Shaping a nanobody against an eL8/eL30-family domain

The surface we are looking at is mostly helical, formed by stretches near the two ends of the target chain, with exposed leucines and a phenylalanine among basic and polar side chains. It belongs to a ribosomal protein eL8/eL30/eS12/Gadd45 domain-containing protein, of which this sequence may be just one domain. Every structure and every outcome here is computed, with nothing measured.

The target sequence is: MNNKDKALNLLGLAQRAGKLVTGQGPVLESIRSKRGYYVILAKDASPRSIKQFTDKCHSYEIALNLDYTSEEISRAIGKNRKSCSLTDRGFAKSFASLHR

The starting nanobody is: EVQLVESGGGLVQPGGSLRLSCAASGRTSSNYWDGWFRQAPGQEREFVALIDSDGSFIDYSDSAKGRFTISRDNAKNTVYLQMNSLKPEDTGVYFCAALDLSTSSELYWGQGTQVTVSS

Predicted complex (target, then binder):
Amino acid sequence: MNNKDKALNLLGLAQRAGKLVTGQGPVLESIRSKRGYYVILAKDASPRSIKQFTDKCHSYEIALNLDYTSEEISRAIGKNRKSCSLTDRGFAKSFASLHR
Amino acid sequence: EVQLVESGGGLVQPGGSLRLSCAASGRTSSNYWDGWFRQAPGQEREFVALIDSDGSFIDYSDSAKGRFTISRDNAKNTVYLQMNSLKPEDTGVYFCAALDLSTSSELYWGQGTQVTVSS
């Protein structure tokens, strides 16, 4: 199993454990409140969305990942979504370690 | 269908140790993740540790790091959680969880084993 598959499965685990928020509104709120530790945004999101999330994550010093499509993210978490945010430090650290 | 049975819980004094076991049956794939979660009364289920199918990737929550060790014995289809330096805040029901990548993104849970840390 390669690191990309491991990372997507980790999102699924985080979702089932209640440690993942999903959807544009909740994810942006997790950035503003600093309850989100790592944001994943679909690389096939609109250029406007990518800019918005990049600016917010940079401003609040939150990690942002753009390695996955909306289809990959949605399949991993069991919901049709373009964005999610890891709200647990352990999951966030594990996800980050799979992308170096 | 994957079934998970936890064992090894009990009552222990602060500073003590316990070793939890999670025996799995019904796996049809070598592509899976296993983990431990815990739940104290009135609180949400909390991530503790996870391990992938060949043991090459392991991770812990901040509260578990340095005190708990997750491991696996694939010949016995069993995952372990060694808990050292136990504290009263570690009290709760510990659940084994499995994600089987070959069937769906469905997460399987055991019924849990009680761990109580009290003087």

Residues are numbered straight along each chain, without an antibody numbering scheme. We compare each variant with the parent, the best design so far. At the outset, the parent has no reliably modelled position on the target.

We begin in the binder's CDR3 with Ser105→Ile, which leaves computed binding about where it was. The branched hydrocarbon finds no lasting partner on the target, so we keep the serine.

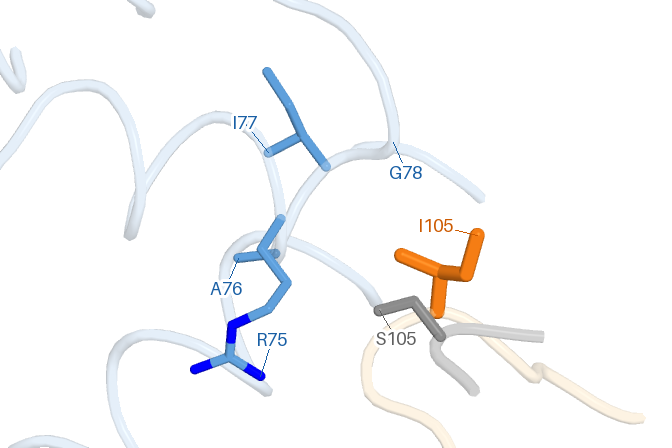
Ser105→Ile near target Arg75, Ala76, Ile77 and Gly78, with the old side chain gray, the new one orange and target residues blue. These views use one predicted model apiece and draw its polar contacts as dashes; the text goes by what most predictions agree on, which may be fewer bonds.

Trp33→Gln, in CDR1, is predicted to diminish binding. A large aromatic ring gives way to a flexible amide, which may cost useful packing surface, but neither design docks convincingly enough to tell. Tryptophan stays.

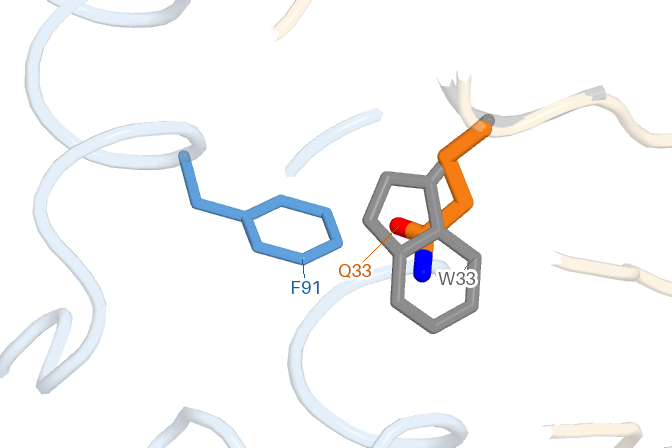
Trp33→Gln near target Phe91, with the old binder laid onto the new pose.

With Leu101→Glu in CDR3, computed binding goes down. The placement is uncertain before and after, so we can only suspect that a charge suits this spot less well than a hydrocarbon. We set it aside.

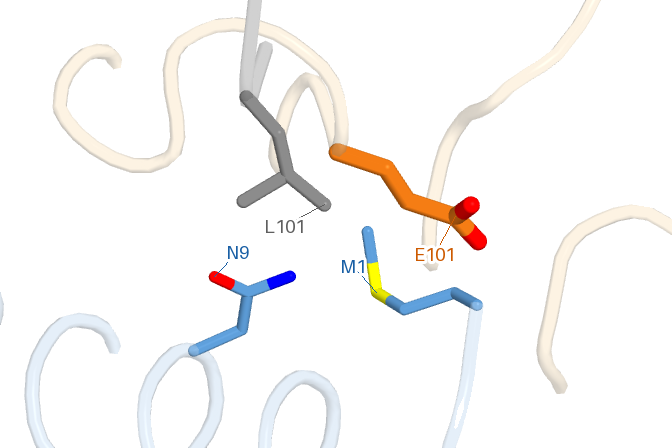
Leu101→Glu with target Met1 and Asn9.

Ser105→Arg, in the same loop, is predicted to boost binding greatly. The nanobody now settles into a definite pose, where residue 105 makes a backbone hydrogen bond with the target's Arg16. Adding positive charge beside a basic surface may seem odd, but arginine also offers long reach and several hydrogen-bond donors, which may help fix the loop. This variant becomes the parent.

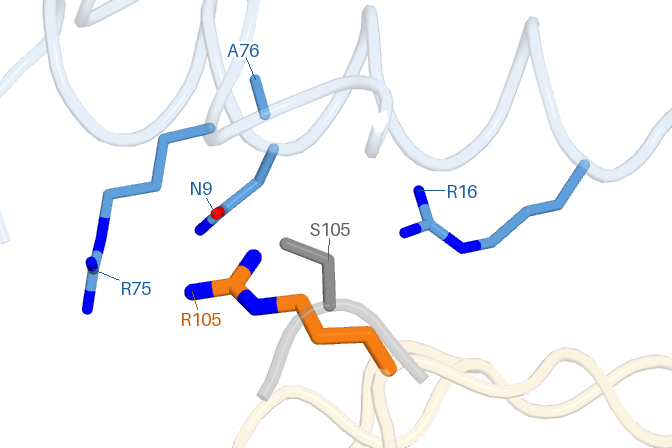
Ser105→Arg with target Asn9, Arg16, Arg75 and Ala76.

In CDR2, Ser56→Ile is predicted to bind far more weakly. The serine just grazes the target's Lys6, while isoleucine holds no consistent contact. That is little to lose for so large a drop; perhaps a branched, oily group is awkward at this polar edge. The parent stands.

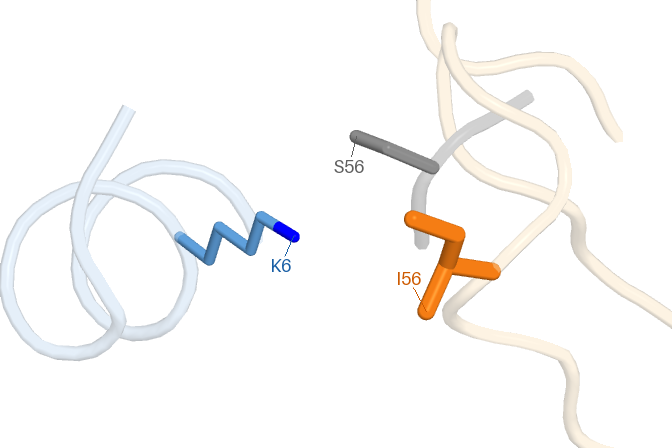
Ser56→Ile beside target Lys6.

Back in CDR1, Trp33→Phe sends computed binding sharply down. Both rings lie against the target's Lys6, Asn9 and Leu10, so the partners alone don't explain it. The broader indole presumably fills the space better, which would also fit the glutamine result, and we retain it.

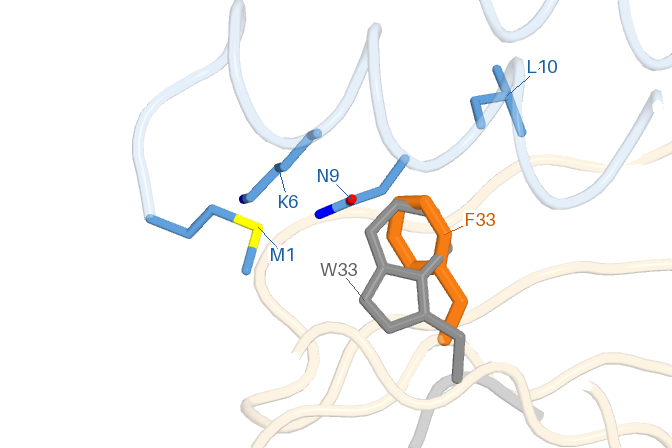
Trp33→Phe with target Met1, Lys6, Asn9 and Leu10.

Arg105→Gly is predicted to diminish binding severely. The pose becomes uncertain, and with it the backbone bond to target Arg16. Glycine removes the side chain and loosens the main chain, and either could unsettle CDR3. Arginine remains.

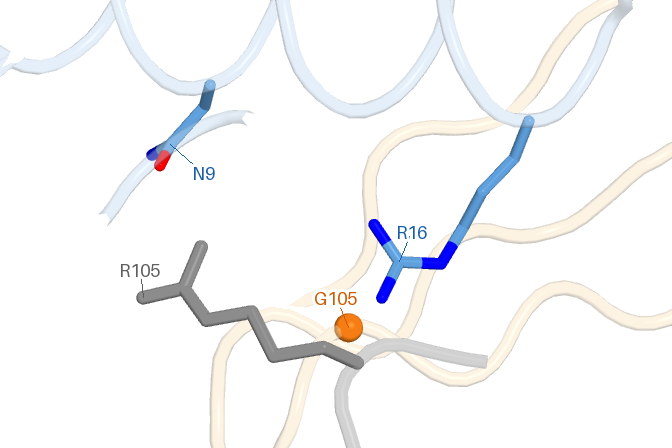
Arg105→Gly with target Asn9 and Arg16.

For Asp52→Leu, in CDR2, computed binding falls a long way. Aspartate only brushes the target's Lys6, whereas leucine rests against it, and the binder's Trp33 gains contact with target Leu13. Yet the extra packing does not pay, possibly because a negative charge near that lysine is worth more. We keep aspartate.

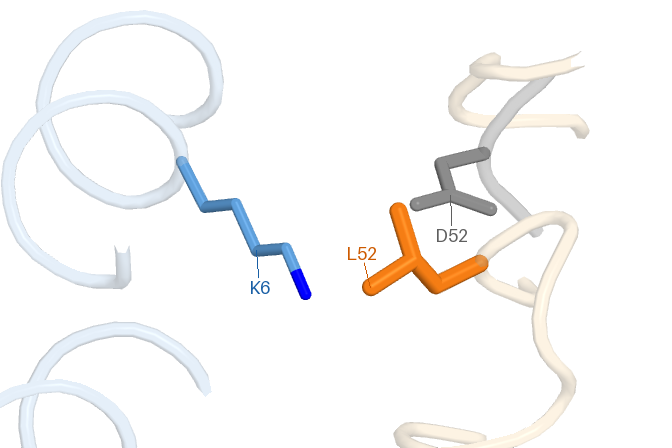
Asp52→Leu beside target Lys6.

Phe57→Arg, also in CDR2, is predicted to bind much more weakly. The parent's ring nestles against target Lys6 and Leu98, and the variant has no dependable pose. Arginine probably gives up that hydrophobic fit while bringing like charges together, so it goes no further.

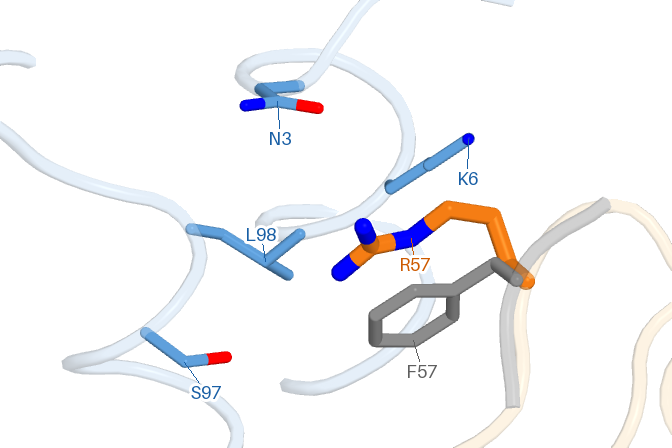
Phe57→Arg with target Asn3, Lys6, Ser97 and Leu98, the variant laid onto the parent's pose.

Two residues along, Asp59→Tyr brings a large predicted loss of binding. Aspartate sits against the target's Ser94 and hydrogen-bonds to it; with tyrosine, the nanobody can no longer be placed with confidence. The ring may be too bulky for such a close polar contact, and the parent is unchanged.

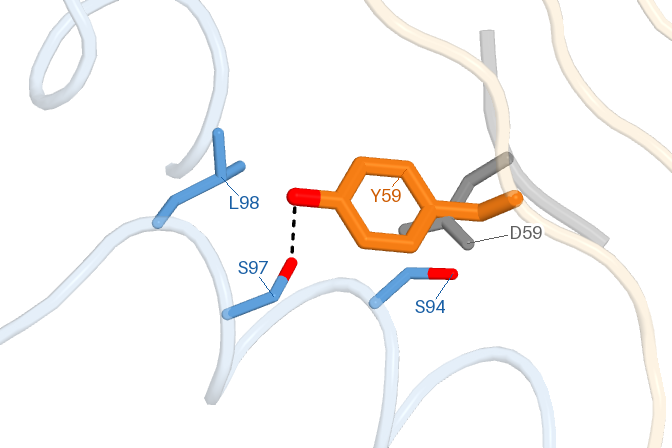
Asp59→Tyr with target Ser94, Ser97 and Leu98.

With Asp52→Pro, computed binding drops steeply. The light contact with target Lys6 gives way to an unresolved pose. Proline restricts the backbone and, like leucine, removes the charge, so both results suggest a role for the acid, which stays.

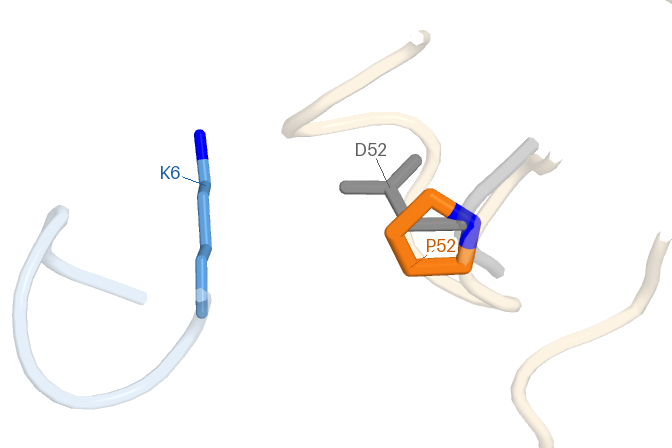
Asp52→Pro beside target Lys6.

Returning to CDR3, Arg105→Asp is predicted to diminish binding drastically. An acid might look like a natural partner for target Arg16, but the parent's backbone bond to that residue is replaced by no trustworthy pose at all. Simple charge matching seems a poor guide here, and we discard the change.

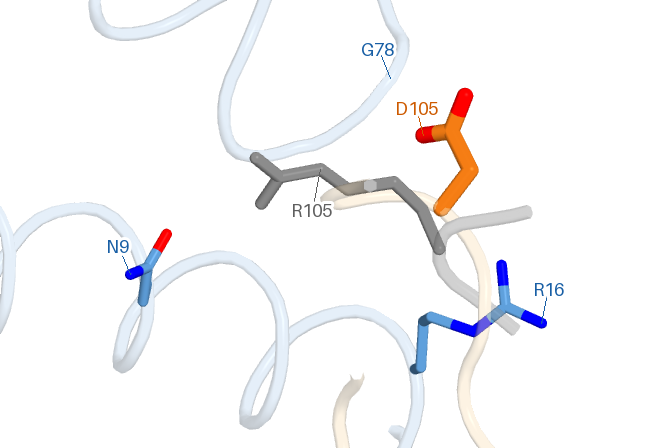
Arg105→Asp with target Asn9, Arg16 and Gly78.

The variant with Arg105→Leu is predicted to bind far more weakly than the parent. Here the backbone bond to target Arg16 survives, so that bond cannot be the whole benefit. Since serine, isoleucine, glycine, aspartate and leucine all fall short, the likely asset is arginine's long side chain with its polar tip. We hold on to it.

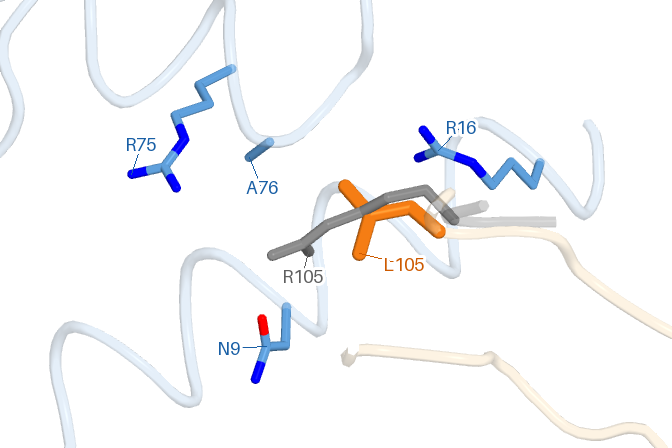
Arg105→Leu with target Asn9, Arg16, Arg75 and Ala76.

Ser56→Lys, in CDR2, makes essentially no difference to computed binding. Like isoleucine, lysine gives up the faint contact with target Lys6, so losing that contact hardly explains the earlier drop. A flexible, charged chain may simply turn toward water. With nothing gained, serine stays.

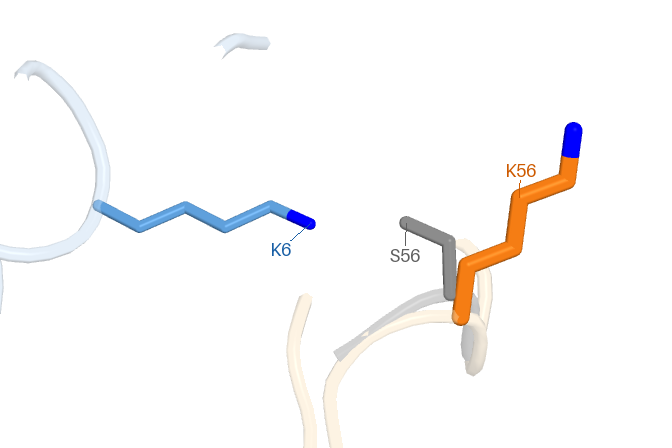
Ser56→Lys beside target Lys6.

Nearby, Asp59→Asn is predicted to boost binding. The amide keeps both the hydrogen bond and the packing with target Ser94, so the contacts offer no clear reason. Unlike tyrosine, asparagine preserves the size, and a neutral group may be cheaper to shield from water. This is our new parent.

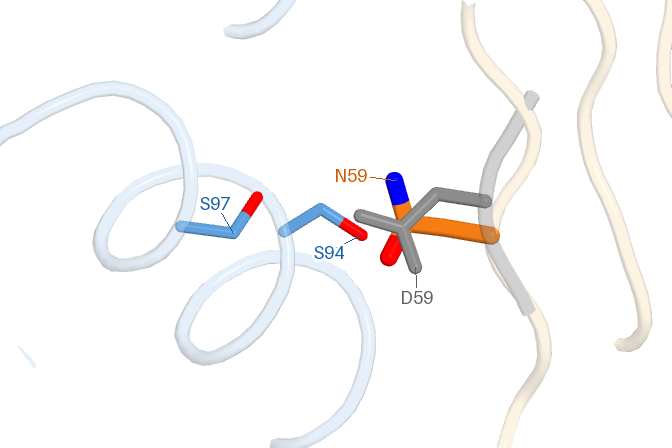
Asp59→Asn with target Ser94 and Ser97.

With Leu101→Ile in CDR3, computed binding goes up. Both isomers lean on the target's Asn9, and the binder's Phe57 now also reaches target Ser94. Branching closer to the backbone may seat the nanobody a little differently while keeping the hydrocarbon character that glutamate lacked. We carry the change forward.

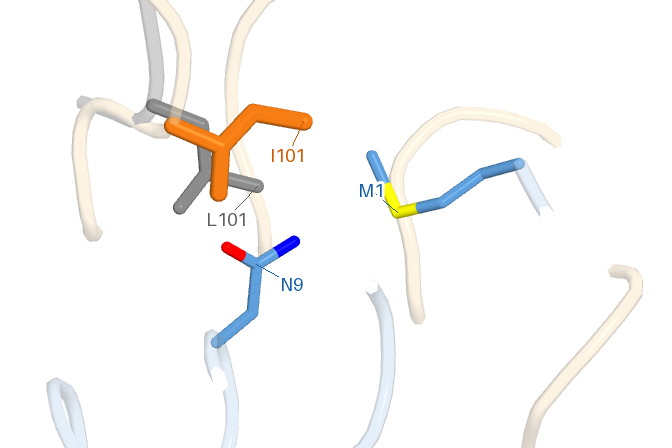
Leu101→Ile with target Met1 and Asn9.

That gives us the best design overall, Asp59→Asn + Leu101→Ile + Ser105→Arg. It is predicted to bind far more tightly than the starting nanobody, and its interface is modelled with confidence.

Its sequence is: EVQLVESGGGLVQPGGSLRLSCAASGRTSSNYWDGWFRQAPGQEREFVALIDSDGSFINYSDSAKGRFTISRDNAKNTVYLQMNSLKPEDTGVYFCAALDISTSRELYWGQGTQVTVSS

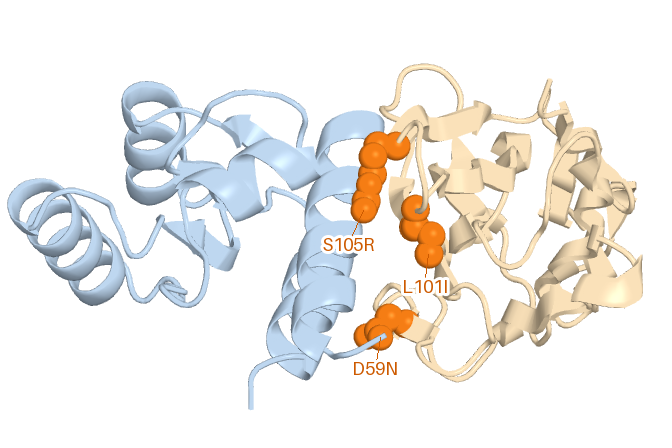
The final complex, with the target pale blue, the binder pale orange and the side chains that differ from the start as orange spheres.

So what does this target want? In CDR3, the predictions favor arginine at binder position 105, which in the final model hydrogen-bonds to target Asn9 as well as making the backbone bond with Arg16. They favor isoleucine at 101, also against Asn9. In the other loops they prefer tryptophan at 33, over target Lys6, Asn9 and Leu10, and phenylalanine at 57, against Lys6, Ser94 and Leu98. Small polar residues complete this side: the binder's Asp52 now forms a salt bridge with target Lys6, Ser56 hydrogen-bonds to the same lysine, and Asn59 rests on target Ser94.

The rest of the modelled interface is untested by these changes. The binder's Leu99 and Leu107 cover target Leu13, and its framework residues Phe37, Phe47 and Trp109 between them meet target Ala17, Gly90 and Phe91. Framework Glu44 and Asp62 pair with target Lys19 and Lys93, respectively.

The predictions argue against shrinking the ring at binder position 33, placing arginine at 57 or glutamate at 101, and putting leucine or proline at 52, isoleucine at 56 or tyrosine at 59. At 105, they favor none of the alternatives tried, even one that keeps the backbone bond.